Client: What surface does this nanobody cover? The target is a response regulatory domain-containing protein from Cytophagales.

Target sequence: MSSKILIVEDDVVFCKLLTRFLSKNNFEVMDAQNGKDALELMDLNNFGQAILDYRLPDMNGVEILKKLKFKNPETKVLLITRFGDEEVAAEAKSAGADAFIAKPIDPDDLLKIIKSM

Starting nanobody: QVQLQESGGGLVQAGGSLRLSCAASERSISDYTFGWYRQAPGKEREFVATILTSGSTNYADSVKGRFTISRDNAKNTVYLQMNSLKPEDTAVYYCAADDFIKIDFIIYWGQGTQVTVSS

A model of the two together, with the target as the first chain:
């Protein structure tokens, strides 16, 4: 397994559905529902990829993105955005995000992005 | 806030070695991720190495096997051992720190130390 995927999404039901979906597609996945828990996982694990919601209860996902890229610029990061939120996408791109997906998320689109990153 | 001071730079012939040190002003650096970055004239600052609070390390491909990052938490110091130096390693080397547990992303940068590798 060349990489582990970190998912950070505060909606527990959605987060667990994404985790199950990617695990069924043979990815090793860990998840967190807030920024603090994500940072703890990142301290103990090397992730090759991350899927980050921009809006989290305790921080925004761009702060997590910056920490991941500081740790290792080769980590590939997919940011979850709201439809039409071009300012968030620009901020994330400037911070080094590798891909974007807008809610509502199509699972097939997500899988395609994860496989191509 | 942590303040960082690099030392150990200088002029060295190709194939030689240098050890950079980064002294931190914080009482304890155990919760910080540290990194070394470098910037050659006319180029963007580039990643060299990081060391996590766990002790895990990451290296740029261009330095793997030649450079070693380490930390001594008791001395509040991070090191970069640079072996088999090449002219393309010539750059200003910056120590950087991030409190990895803290929610806000704030990088503390040192002033930089010049490394010049002559052929």

Consultant: It covers two helical stretches of the target and their adjoining loops. One carries Leu39, Met42 and Asp43, the other Glu63, Lys67, Phe70 and Lys71. Numbering runs sequentially along each chain, without an antibody scheme. Every structure and outcome here reflects a model's prediction, and none is a laboratory measurement.

Client: The first variant is D98N/I101L, in the binder's CDR3. Asp98 forms a salt bridge with target Lys67 and rests against Phe70, while binder Ile101 grazes target Leu39. What happens?

Consultant: The modelled interface deteriorates sharply, and no reliable binding arrangement emerges. Asparagine lacks the charge for a salt bridge, a plausible cause, though the two edits aren't separated here.

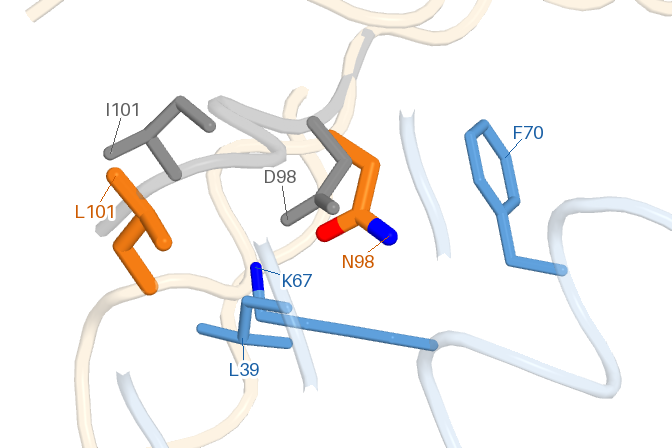
D98N/I101L on the starting pose near target Leu39, Lys67 and Phe70, with old side chains gray, new ones orange and target residues blue. Dashes in these pictures mark polar contacts in a single prediction; the text counts only contacts that most of the models share.

Client: And L52Y/T53H, in CDR2? Leu52 lies against target Lys71, and Thr53 hydrogen-bonds to target Asp43.

Consultant: That ranks far lower than the start. The model cannot place the binder with confidence. Two bulky rings may crowd this edge, but either edit could be responsible.

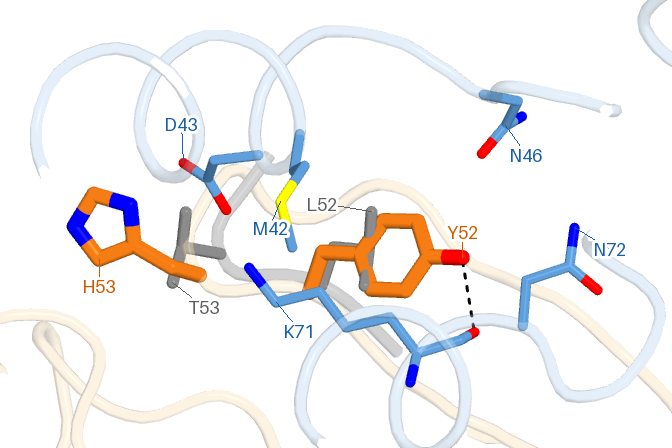
L52Y/T53H beside target Asp43, Asn46 and Lys71.

Client: What about F100I/K102W? Phe100 touches target Met42 and Asp43, and the backbone of Lys102 hydrogen-bonds to target Lys67.

Consultant: The pair is predicted to impair binding. Trp102 keeps the backbone bond, which needs no particular side chain. Ile100 reaches only target Asp43, so uncompensated loss of packing may contribute.

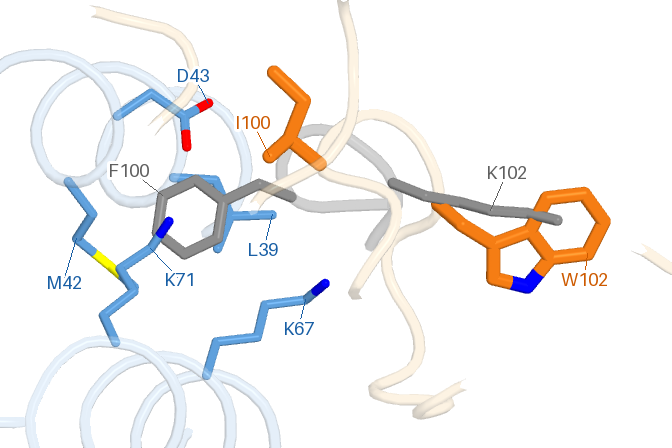
F100I/K102W with target Met42, Asp43 and Lys67.

Client: N58S/F100E changes that phenylalanine along with CDR2's Asn58, which hydrogen-bonds to the backbone of target Lys71 and touches Asn72. How does it fare?

Consultant: By the model, it is much less likely to bind, and its placement is uncertain. Glutamate may repel target Asp43, and serine may be too short for the backbone bond.

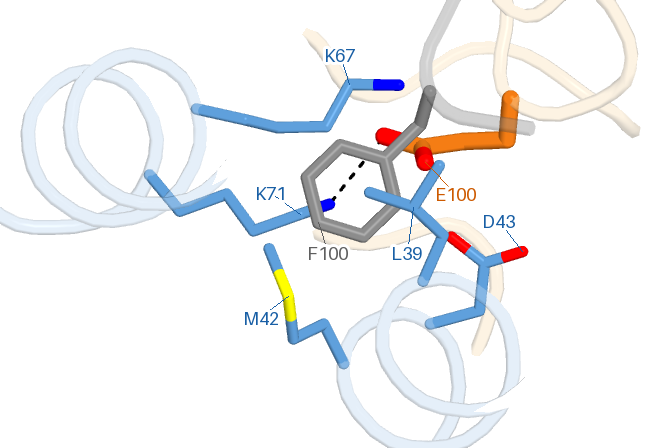
F100E near target Met42, Asp43 and Lys71.

Client: How about G35Q/D98S? Gly35 in CDR1 just brushes target Phe70, and Asp98 pairs with target Lys67.

Consultant: It ranks far lower, with no dependable contacts to inspect. Serine gives up the charge, and glutamine may need room that glycine doesn't.

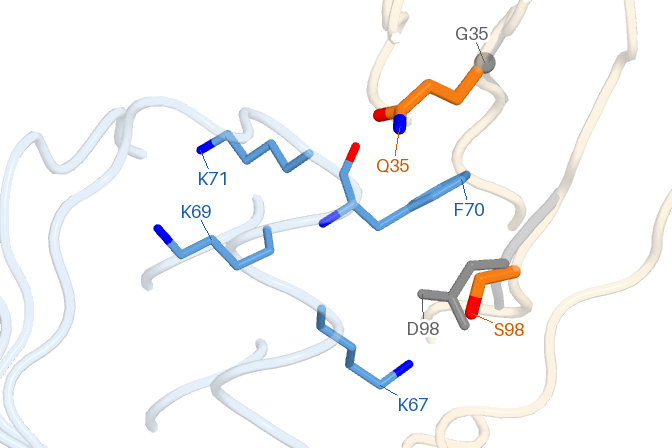
G35Q/D98S overlaid on the starting pose, with target Lys67 and Phe70.

Client: What does F100L do alone, where the ring meets target Met42 and Asp43?

Consultant: The modelled interface deteriorates. Like isoleucine, leucine touches target Asp43 but loses Met42. It seems to surrender packing while offering the acidic side chain nothing in return.

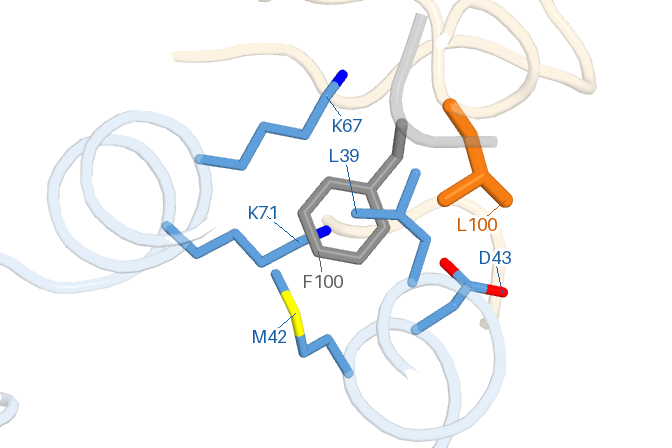
F100L beside target Met42 and Asp43.

Client: And D98Y alone, replacing the aspartate that contacts target Lys67 and Phe70?

Consultant: It is predicted to impair binding severely, leaving no convincing complex. This time the effect belongs to position 98. A neutral ring apparently cannot substitute for a compact acid beside the lysine.

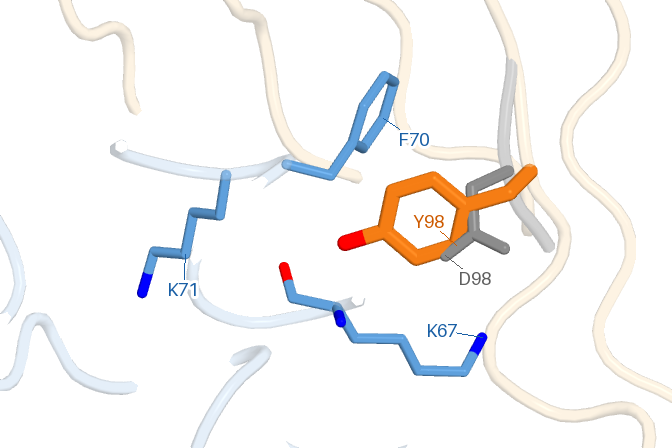
D98Y superimposed on the starting pose, near target Lys67, Phe70 and Lys71.

Client: Next is I101L/I103L in CDR3. Ile101 skims target Leu39, and Ile103 sits against target Met59.

Consultant: This ranks higher and becomes the current lead, carrying both edits forward. Leu103 touches target Asp58 as well as Met59, Leu101 has no consistent contact, and binder Ser54 gains a hydrogen bond to the backbone of target Asp43. Leucine's shape may fit better at 103, though neither edit is isolated.

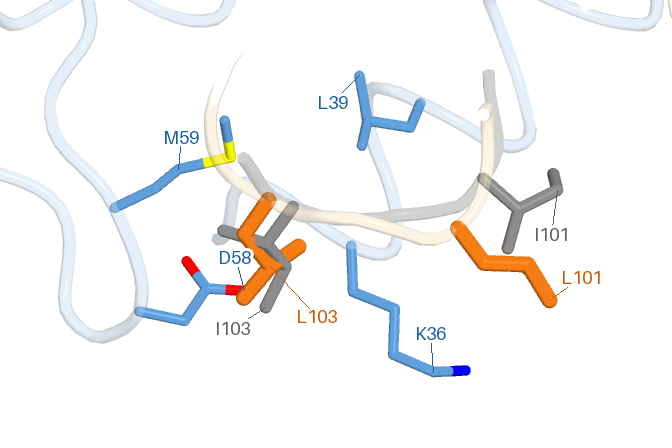
I101L/I103L with target Leu39, Asp58 and Met59.

Client: On that lead, what does D98F do? Asp98 still bridges to target Lys67 and touches Phe70.

Consultant: The variant is far less likely to bind, by the model, which finds no settled orientation. As with tyrosine, any ring packing against target Phe70 seems unable to repay the lost charge and added bulk.

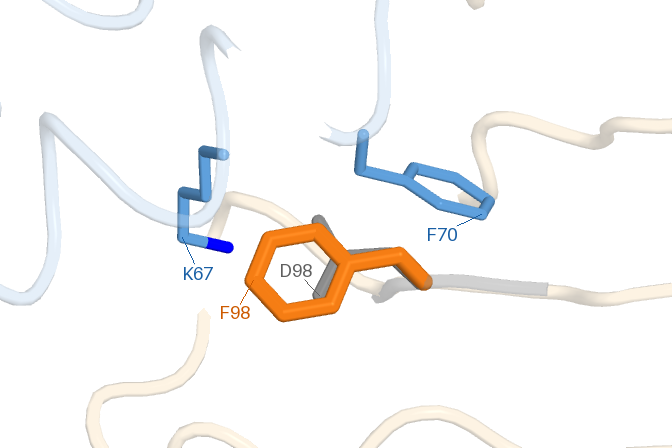
D98F laid onto the lead's pose, beside target Lys67 and Phe70.

Client: And A97I/K102R? Ala97 lightly touches target Phe70, and Lys102 has its backbone bond to target Lys67.

Consultant: The modelled interface deteriorates greatly, and the docking becomes unreliable. Arginine preserves the charge, so I suspect the larger isoleucine disturbs the base of CDR3, but no contacts confirm that.

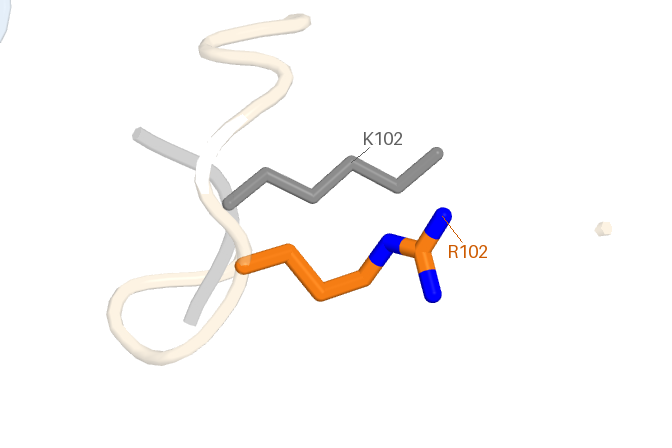
K102R, with no target residue close enough to draw.

Client: What about G35R/F100H? Gly35 is at the fringe of target Phe70, and in the current lead Phe100 lies against target Leu39, Glu40 and Asp43.

Consultant: It ranks far lower, without a trustworthy structure. Arginine, like glutamine earlier, may overfill position 35, though both come with a second edit that could be to blame.

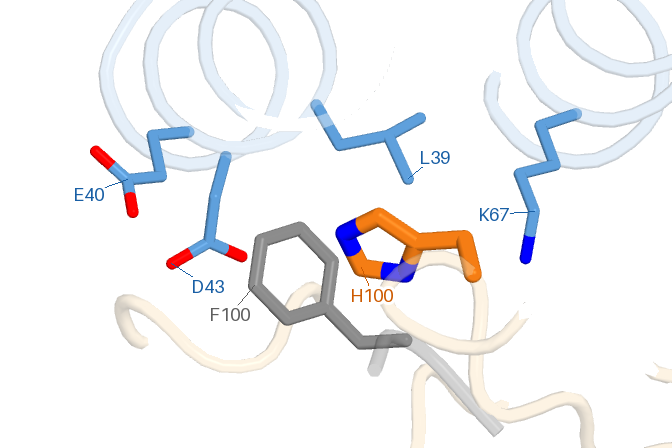
F100H on the lead's pose, near target Leu39, Glu40 and Asp43.

Client: T50I changes a CDR2 threonine that rests on target Lys71 and hydrogen-bonds to its backbone. What is the prediction?

Consultant: It is predicted to impair binding heavily. No clear binding mode remains. Isoleucine keeps the branched shape but is larger and has no hydroxyl, suggesting that the hydrogen bond or a close fit matters.

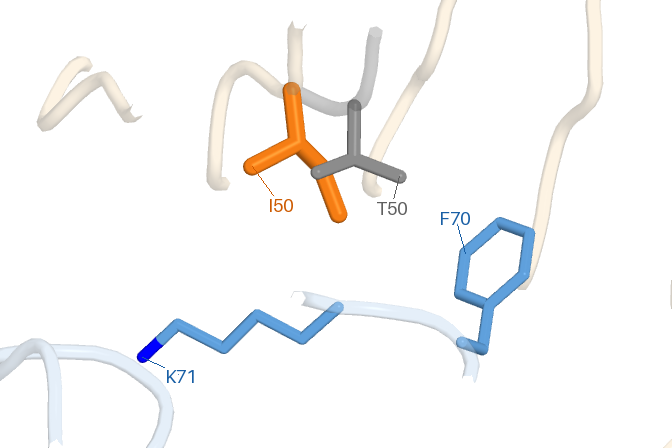
T50I beside target Phe70 and Lys71.

Client: And N58G/D98Y? Asn58 now just contacts target Asn72, while Asp98 holds its salt bridge to target Lys67.

Consultant: By the model, this is much less likely to bind, and its position is unresolved. D98Y does similar damage alone, so we learn little about glycine at 58.

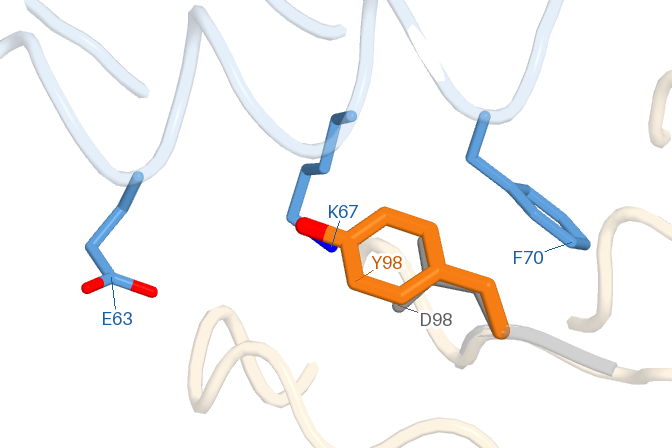
D98Y overlaid on the lead's pose, with target Glu63, Lys67 and Phe70.

Client: How does I107M fare? Ile107 in CDR3 leans on target Phe70.

Consultant: It ranks lower. Methionine touches the same ring, so the contacts don't explain the drop. Its greater flexibility might be a cost.

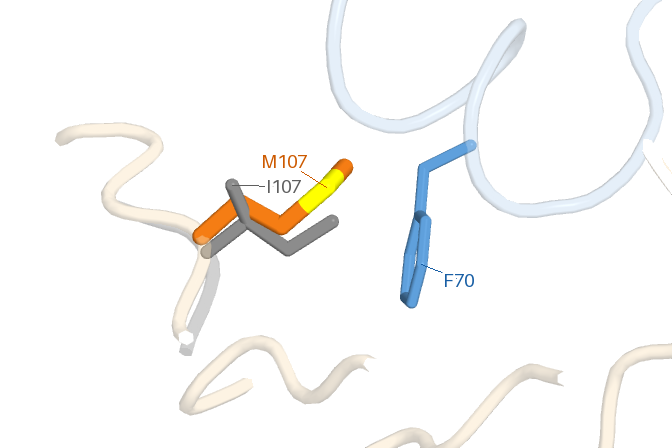
I107M against target Phe70.

Client: What about F100S, replacing the ring that lies along target Leu39, Glu40 and Asp43?

Consultant: The modelled interface improves greatly, making this the current lead. Ser100 hydrogen-bonds to target Asp43. A small hydroxyl probably suits that acid better than a hydrophobic group does, supplying a bond that leucine and isoleucine side chains cannot.

Other contacts shift too. Binder Thr33 and Asn58 gain hydrogen bonds to target Lys71 and Asn72 respectively, and Leu101 meets target Leu39. Binder Tyr37 loses its hydrogen bond to the backbone of target Phe70, while target Asp43 loses packing from binder Leu52 and a backbone bond with binder Thr53.

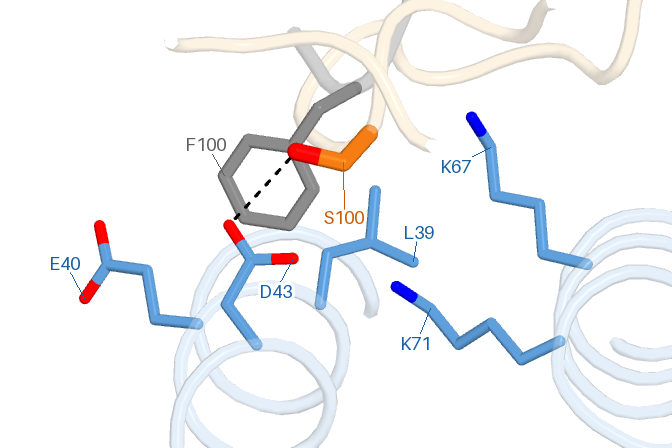
F100S with target Leu39, Glu40 and Asp43.

Client: Then S56I/D104Y? Ser56 in CDR2 hardly reaches target Asn46, and Asp104 in CDR3 makes a backbone hydrogen bond to target Lys67.

Consultant: The pair is predicted to improve binding, and both edits join the current lead. Ile56 settles against target Leu44 and Asn45, while Tyr104 keeps the backbone bond and contacts target Glu63. Binder Ser54 gains packing on target Leu44, and Asn58 a hydrogen bond to target Asn46, though Leu101 leaves target Leu39 and Glu40. Added packing could help, as could removing an acid near target Glu63, but the credit can't be divided.

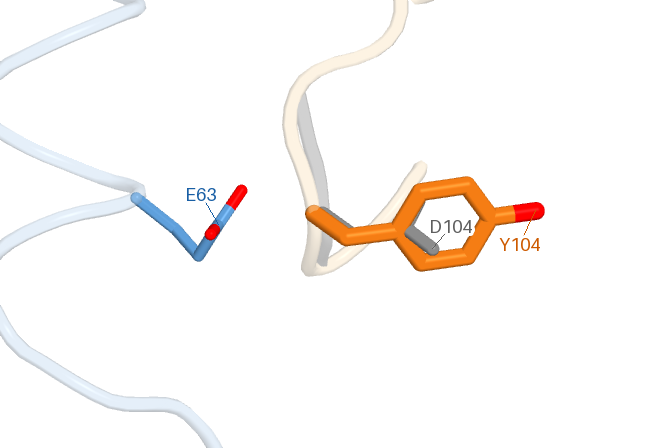
D104Y beside target Glu63.

Client: And D98N/Y104K? Asp98 contacts target Lys67 and Phe70, and Tyr104 has those contacts with target Glu63 and Lys67.

Consultant: It ranks far lower, with no credible placement. Losing the salt bridge fits every other replacement of Asp98, although a new lysine near target Lys67 may add repulsion.

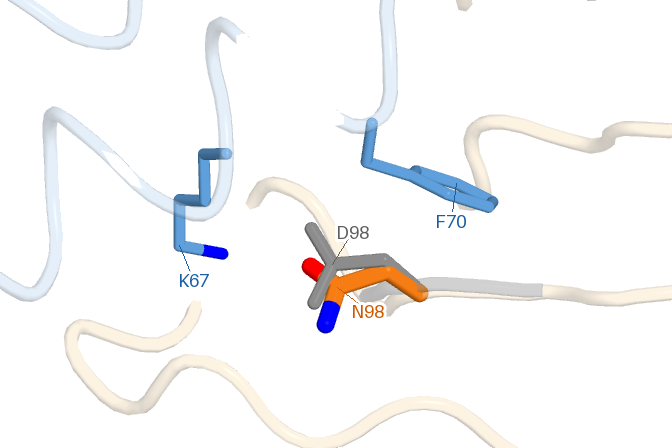
D98N superimposed on the lead's pose, near target Lys67 and Phe70.

Client: Which design is best overall?

Consultant: The one carrying S56I/F100S/I101L/I103L/D104Y. It ranks far higher than the start, and its interface is confidently predicted.

Final sequence: QVQLQESGGGLVQAGGSLRLSCAASERSISDYTFGWYRQAPGKEREFVATILTSGITNYADSVKGRFTISRDNAKNTVYLQMNSLKPEDTAVYYCAADDSLKLYFIIYWGQGTQVTVSS

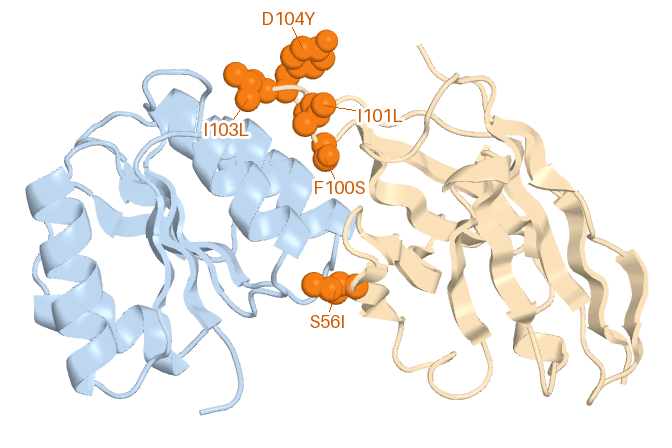
The whole final complex, with the target pale blue, the binder pale orange and side chains that differ from the start as orange spheres.

Client: So what does this target want from a binder?

Consultant: The predictions favor a core built around target Lys67, Phe70 and Lys71. Lys67 takes a salt bridge from binder Asp98 and hydrogen bonds from the CDR3 backbone. Phe70 is surrounded by binder Thr33, Tyr37, Ala96, Phe105 and Ile107, with isoleucine preferred to methionine at 107. The backbone of Lys71 pairs with the small polar side chains of binder Thr50 and Asn58.

Around that core, they favor a small hydrogen-bond donor, serine, at binder position 100, facing target Asp43. They also favor packing from binder Ile56, Leu103 and Tyr104, though each is supported only as half of a pair.

They argue against replacing binder Asp98, removing the hydroxyl at 50, or putting a medium-sized aliphatic residue at 100. More tentatively, since the evidence comes from paired edits, they disfavor an acid at 100 and extra bulk at 35, 52, 53 or 97.